# Designing a minibinder against an archaeal PadR family regulator

An arginine, with its long reach and positive charge, sits on a loop at one side of this binding site, next to a second arginine. The target is a DNA-binding PadR family transcriptional regulator from Archaea, possibly a single domain of it, and the binder is a helical protein of 82 residues. All structures and outcomes here are computed, not measured, with each effect judged by comparing predicted interfaces.

Target sequence: MYDLTKFQRDILYVIAGQDEPHGLAIKDELEEYYENEIHHGRLYPNLDEVVDKGLVEKGKVDRRTNYYTITARGQRELEARREWEDQYVGELLSSTE

Starting binder: QSLKEYRRLLPDGRRRLAEQFPGYSDEELDQLTYFAYQEFLKKFGEGMSEEESFKDFNMFIFDVDPEDLEDLAREFQEYLRQ

Predicted structure:
């Protein structure tokens, strides 16, 4: 796993779950989860960083709106993270879902 | 008057535009900010409260690539000629 922050990892999960979200959609989902405001000065530099690391790809909806998609590399990072998480909580959580 | 009010409501958006267009006067920046905000509302504003739309515009404008802001400014200048 790269030197991702907790916030950057949460960004990856949101993008993977939202099917090509734009930045506002990512922000809205994270704010709902954290129950707190997220400033553009936090979100967009971290979003750019995960794009630069090849975990997320930036595309265009139209001339003024970017959308974001998880890359194959980003997917593999999330899969590895889930496998690691399942080592600790998999049994506990599988019976409550 | 009402355009100056948007300085208080859309400060981050205005600052983003000021950084991209340092040659614009304060009046031009006020007008451009309002123009950009109205364009944002056309695309995203349905179902938003006014307060939510101010917050979201101040966020959204930082996700617009610099070349797309140049296109927006060209449309703004064309709008002024009407």
């Amino acid at each position: 796993m790269y030197d991702l922050t907790k916030f950057q990892r949460d960004i990856l999960y949101v993008i993977a779950g939202q099917d090509e979200p734009h930045g506002l959609a990512i922000k809205d989902e994270l704010e709902e989860y954290y129950e707190n405001e997220i400033h553009h000065g936090r979100l967009y530099p971290n979003l750019d960083e995960v794009v630069d690391k090849g975990l997320v790809e930036k595309g265009k909806v139209d001339r003024r709106t970017n959308y974001y998609t998880i890359t194959a590399r980003g997917q593999r990072e999330l899969e590895a993270r889930r496998e690691w998480e399942d080592q600790y909580v998999g049994e506990l959580l599988s019976s409550t879902e | 008057q009402s355009l100056k009010e948007y300085r208080r409501l859309l400060p981050d958006g205005r600052r983003r535009l000021a950084e991209q267009f340092p040659g614009y006067s304060d009046e031009e920046l006020d007008q451009l900010t309002y123009f950009a905000y109205q364009e944002f509302l056309k695309k995203f504003g349905e179902g938003m409260s006014e307060e939510e739309s101010f917050k979201d515009f101040n966020m959204f404008i930082f996700d617009v690539d610099p070349e797309d802001l140049e296109d927006l400014a060209r449309e703004f200048q064309e709008y002024l000629r009407q």

Each design is made from the template, meaning the best binder so far, and compared with it. Substitutions are always in the binder.

## 1. L72R

Does L72R bring about stronger predicted binding than that of the template? No, predicted binding weakens sharply.

Binder Leu72, in helix 5, rests against the target's loop arginine, Arg64. With arginine in its place, the complex cannot be modelled reliably. Repulsion between the two positive side chains is a plausible cause.

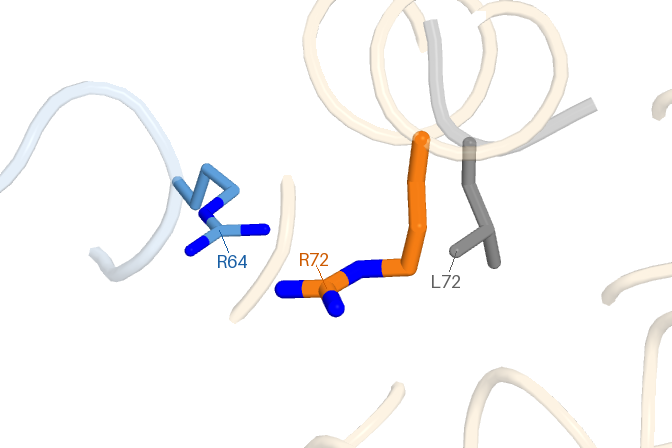
L72R near target Arg64, with the old side chain in gray, the new one in orange and target residues in blue. Dashes in these pictures mark polar contacts in a single prediction; only those that persist from model to model count as bonds in the text.

## 2. K43S

Which is predicted to bind more tightly, the K43S design or the template? The K43S design, which becomes the new template.

Binder Lys43, in helix 3, forms a salt bridge with target Asp62 and a hydrogen bond to target Thr65. Serine only grazes Asp62. Elsewhere, binder Glu39 gains a salt bridge with target Arg64 and binder Phe44 meets target Leu24, while binder Lys55 and Asp68 lose contact with target Glu31 and Arg63, respectively. The benefit may come from this resettling of the interface.

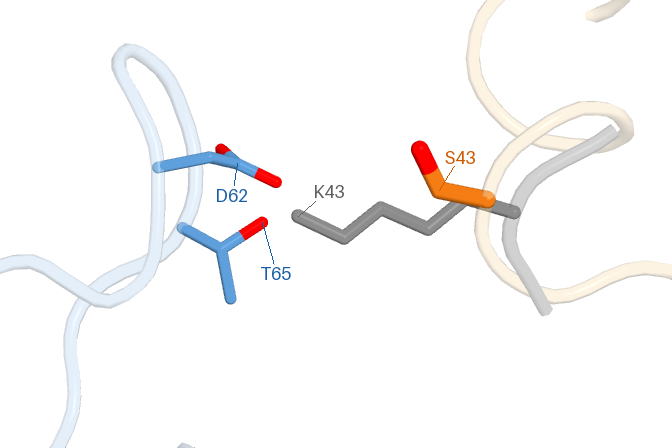
K43S with target Asp62 and Thr65.

## 3. D56Y

Is D56Y likely to strengthen binding? No, it is predicted to weaken it.

Binder Asp56, in helix 4, touches target Leu24 and pairs with target Lys27, though it lies near the like charge of target Asp28. Tyrosine keeps the Leu24 contact and hydrogen-bonds to Asp28, but gives up the salt bridge, which seems to be worth more.

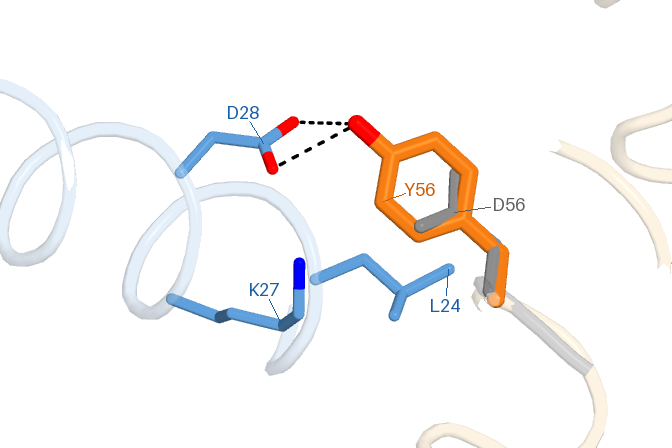
D56Y with target Leu24, Lys27 and Asp28.

## 4. F40I

What does F40I do to the predicted strength of the complex? It weakens it.

Binder Phe40, in helix 3, lies against target Leu24. The shorter, branched isoleucine loses that contact and merely brushes target Arg64, which also parts from binder Glu39 and Leu72. The ring probably helps seat the binder by covering Leu24.

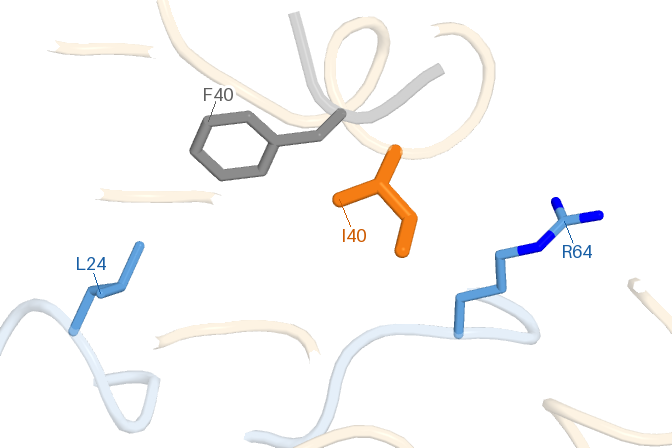
F40I with target Leu24 and Arg64.

## 5. F40E+D65Q

Does F40E+D65Q give stronger predicted binding than the template? No, it is far weaker, and no dependable binding arrangement emerges.

Glutamate puts a charge where binder Phe40 covers the hydrophobic target Leu24. Glutamine removes the charge of binder Asp65, a loop residue that pairs with target Lys58 and Lys60 and hydrogen-bonds to target Asn66. Either substitution could be responsible.

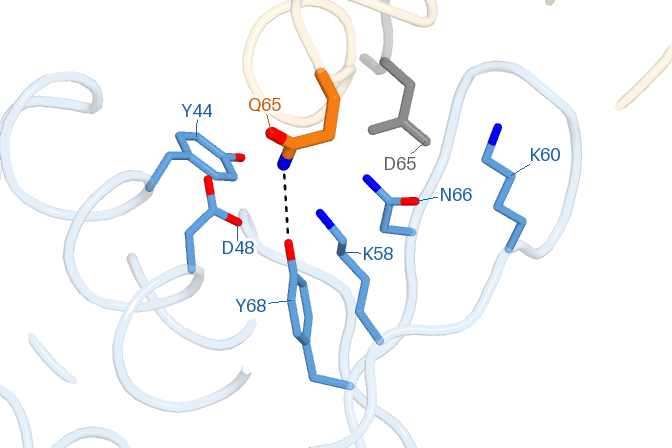
D65Q with target residues including Lys58, Lys60 and Asn66.

## 6. M59R

Between the M59R design and the template, which has the tighter predicted binding? The template, by a wide margin.

Binder Met59, in helix 4, nestles among target Leu24, Lys27, His39, His40, Leu43 and Tyr44. With arginine, the binder finds no convincing placement. A pocket that suits a flexible, nonpolar side chain probably cannot take a buried charge, particularly beside Lys27.

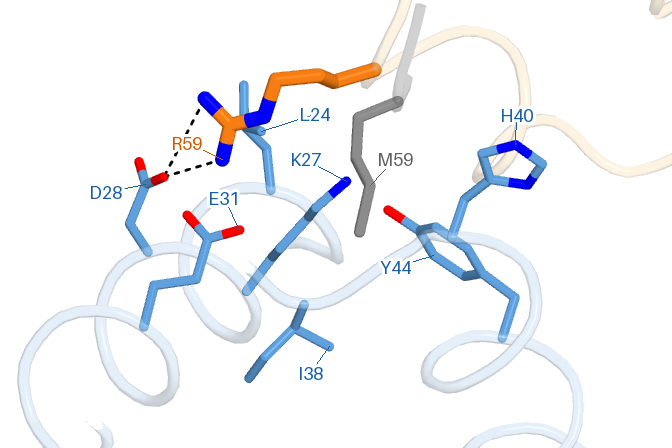
M59R with target residues including Leu24, Lys27, His40 and Tyr44.

## 7. D65N

Is D65N likely to strengthen binding? No, the prediction is a large loss, with no trustworthy model of the complex.

Asparagine is nearly the shape of aspartate and can still form hydrogen bonds, but it cannot make salt bridges with target Lys58 and Lys60. This points to the charge of binder Asp65 as the feature that matters, and its loss may also account for design 5.

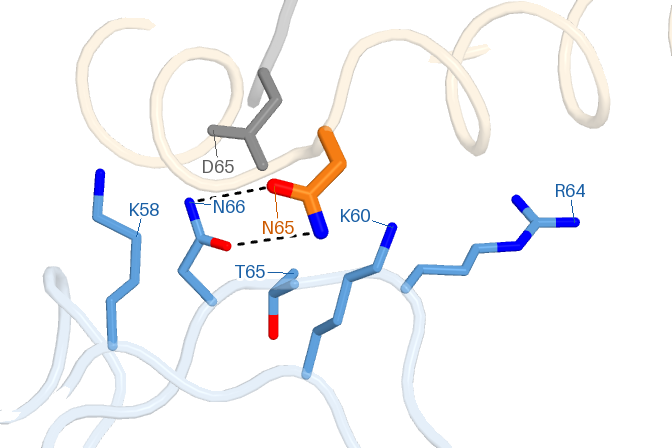
D65N with target Lys58, Lys60, Arg64, Thr65 and Asn66.

## 8. E39D

What does E39D do to the predicted strength of the complex? It strengthens it, and the template now carries E39D+K43S.

Binder residue 39, in helix 3, forms a salt bridge with target Arg64 both before and after, so the contacts do not explain the gain. The shorter aspartate may hold the pair with less loss of flexibility.

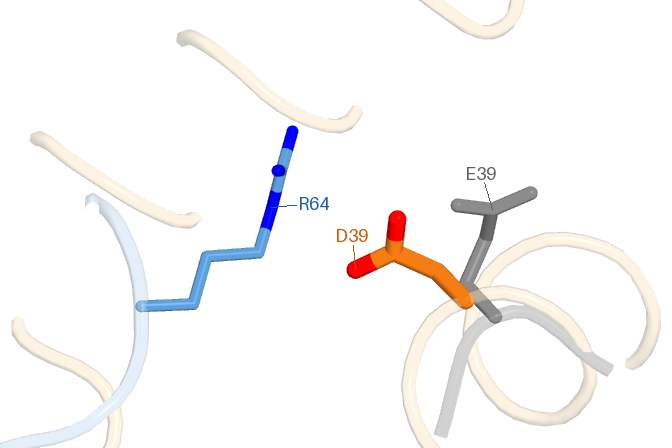
E39D with target Arg64.

## 9. D71F

Does D71F lead to stronger predicted binding than that of the template? No, predicted binding weakens.

Binder Asp71, in helix 5, hardly reaches target Arg64. Phenylalanine leans on target Arg63, but binder Asp68 loses its contact with Arg64. The new contact may not repay that loss and the removal of a negative charge near the arginines.

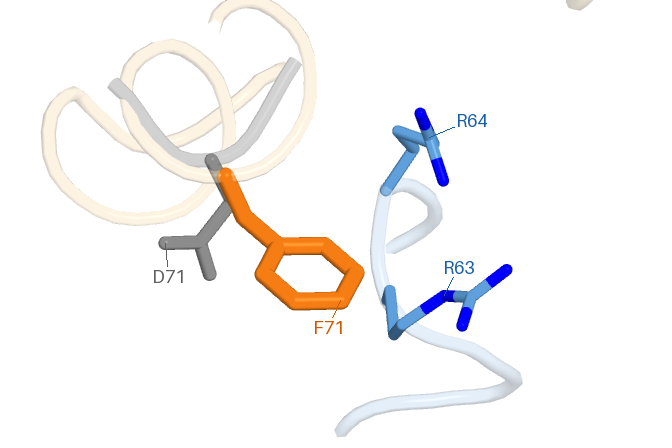
D71F with target Arg63 and Arg64.

## 10. D56N+F60Q

Compare D56N+F60Q with the template: which is expected to bind more tightly? The template.

Asn56 reduces the binder's salt bridge with target Lys27 to a hydrogen bond. Also in helix 4, binder Phe60 touches target Leu24 and Thr65; glutamine keeps Leu24 and trades Thr65 for a hydrogen bond to the backbone of target Arg64. Binder Asp39 and Lys42 make new contacts with Arg64, the lysine bringing a like charge close, while binder Asp68 and Leu72 leave it. Binder Phe40 also comes off Leu24. This design cannot separate the effects of the two substitutions.

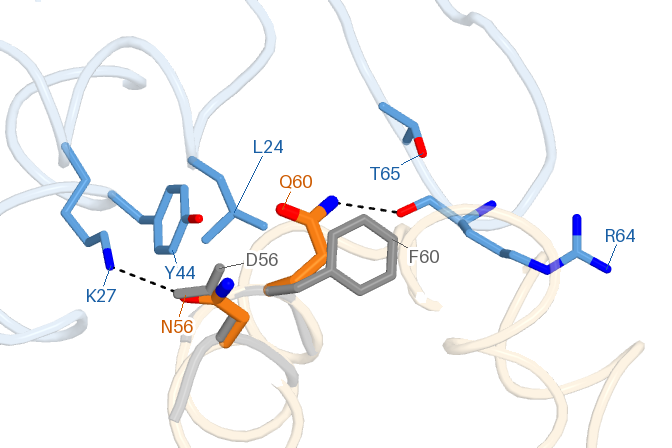
D56N+F60Q with target Leu24, Lys27, Tyr44, Arg64 and Thr65.

## 11. S43R

Is S43R likely to strengthen binding? No, weaker binding is predicted.

Binder Ser43 has no lasting contact with the target. Arginine forms a salt bridge with target Asp62, and binder Asp63 gains a hydrogen bond to the backbone of target Gly23. However, the new arginine also presses against target Arg64, and repulsion there may outweigh these gains.

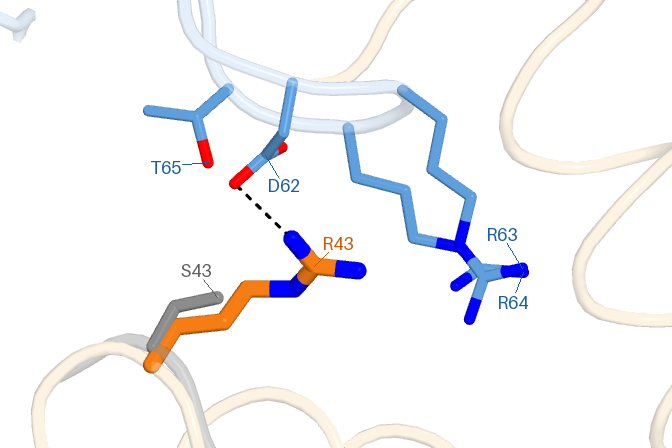
S43R with target Asp62, Arg63, Arg64 and Thr65.

## 12. F62L+D63N

What does F62L+D63N do to the predicted strength of the complex? It weakens it greatly, leaving the binder's position uncertain.

In helix 4, binder Phe62 lies against target His40 and Tyr44. Binder Asp63 also touches Tyr44, and hydrogen-bonds to target Tyr68 and, through its backbone, to target Asn66. The design removes an aromatic ring and a charge together, so neither loss can be singled out.

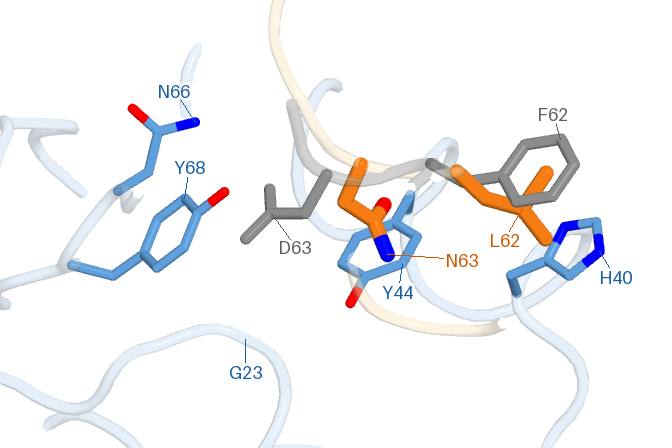
F62L+D63N, laid onto the template's pose, with target Gly23, His40, Tyr44, Asn66 and Tyr68.

## 13. F60Q

Does F60Q alone bring about stronger predicted binding than that of the template? No, the predicted complex is weaker.

Binder Gln60 again keeps target Leu24, leaves target Thr65 and bonds to the backbone of target Arg64. Binder Ser43 gains a hydrogen bond to Arg64 too, but binder Phe40 slips off Leu24 and binder Asp68 off Arg64. The same losses occur in design 10, suggesting that in this template the new bonds do not make up for lost packing.

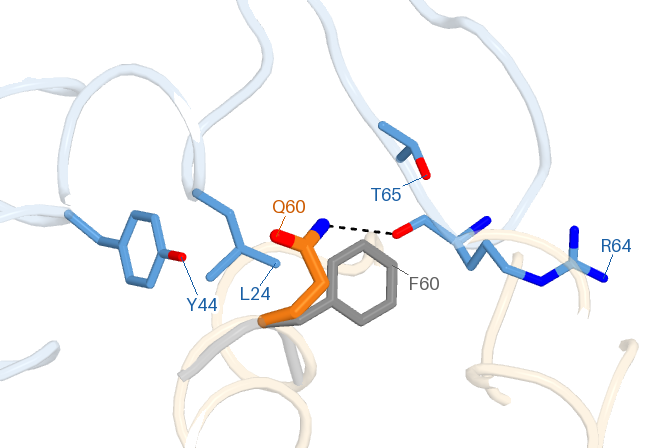
F60Q with target Leu24, Tyr44, Arg64 and Thr65.

## 14. S43R+F60Q

Which is predicted to bind more tightly, S43R+F60Q or the template? S43R+F60Q, and both substitutions join E39D in the new template.

Each is unfavorable alone, so the gain belongs to the pair. Binder Gln60 bonds to the backbone of target Arg64 as before, and this time binder Phe40 stays on target Leu24. Binder Arg43 now lies along target Asp62 and Arg64 and hydrogen-bonds to Thr65 and the Arg64 backbone, without the close approach of like charges seen in design 11. Replacing the Phe60 ring may give the arginine room to settle differently.

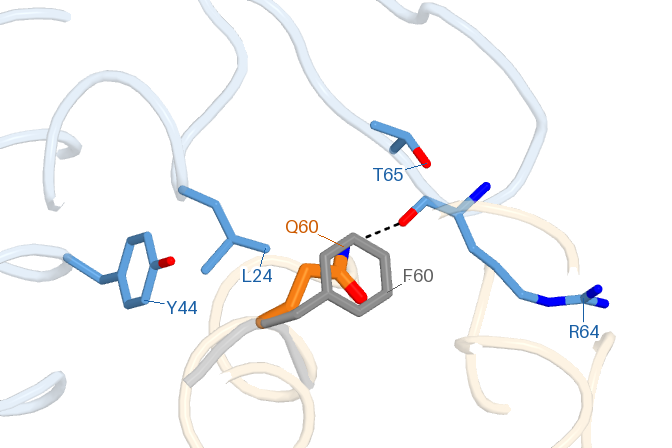
F60Q with target Leu24, Tyr44, Arg64 and Thr65.

## 15. F44Y+Q60K

Is F44Y+Q60K likely to strengthen binding? No, it is predicted to weaken it severely, and no credible complex forms in the model.

Binder Phe44, in helix 3, fits against target His22, Leu24 and Thr65, where an added hydroxyl may lack room. Lysine at binder position 60 replaces the glutamine that bonds to the target's Arg64 backbone and brings positive charge toward that loop. Either could be the cause.

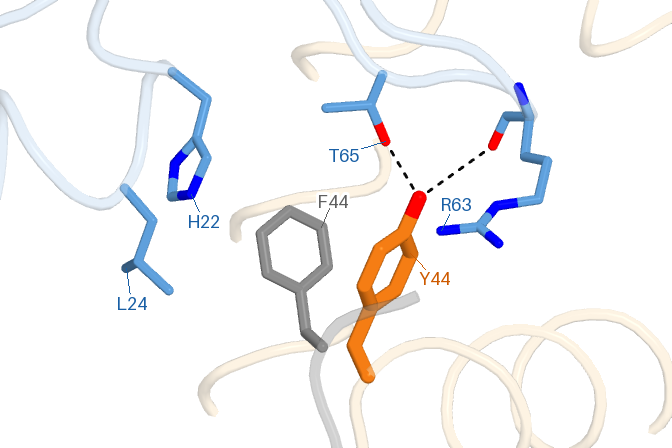
F44Y with target His22, Leu24, Arg63 and Thr65.

## 16. D63N+L72I

What does D63N+L72I do to the predicted strength of the complex? It weakens it substantially.

Binder Asn63 keeps its contact with target Tyr44, its hydrogen bond to target Tyr68 and its backbone bond to target Asn66, but loses packing with Tyr68 and the side-chain bond to Asn66. Binder Ile72 still touches target Arg64. Elsewhere, binder Arg43 and Gln60 lose their bonds to the Arg64 backbone, and binder Val64 loses contact with that residue. D63N appears in design 12 as well, which makes it a suspect, but it is never tested alone.

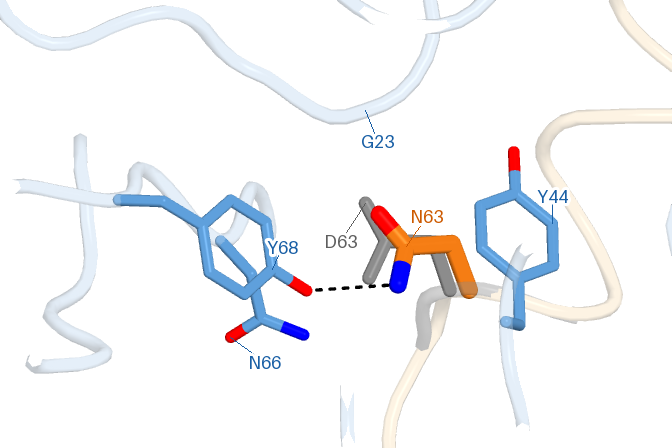
D63N with target Gly23, Tyr44, Asn66 and Tyr68.

## What this target wants from a binder

The best binder is design 14, which differs from the start by E39D+K43R+F60Q. Its interface is modelled with confidence, and its predicted binding is far stronger than that of the starting binder.

Final binder: QSLKEYRRLLPDGRRRLAEQFPGYSDEELDQLTYFAYQDFLKRFGEGMSEEESFKDFNMQIFDVDPEDLEDLAREFQEYLRQ

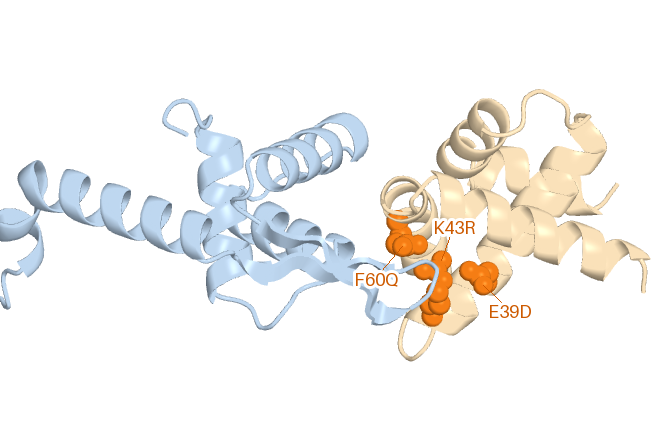
The final complex, with the target in pale blue, the binder in pale orange and side chains that differ from the start as orange spheres.

The predictions favor a nonpolar center, with binder Met59 in the pocket bounded by target Leu24, Leu43 and Tyr44, and binder Phe40 over Leu24. Binder Phe44 and Phe62 add aromatic contacts, although neither is changed on its own.

Around that center, they favor acids facing the target's positive charges: binder Asp65 at Lys58 and Lys60, Asp56 at Lys27, and Asp39, in preference to glutamate, at Arg64. Binder Asp63 is probably worth keeping for its bonds to target Asn66 and Tyr68. At the target's Arg64 loop, the predictions favor binder Arg43 and Gln60 together, bonding to the backbone, with Leu72 alongside.

They disfavor arginine at binder positions 59 and 72, loss of the charge at 65, aromatic rings in place of the acids at 56 and 71, isoleucine at 40, and either S43R or F60Q without its partner.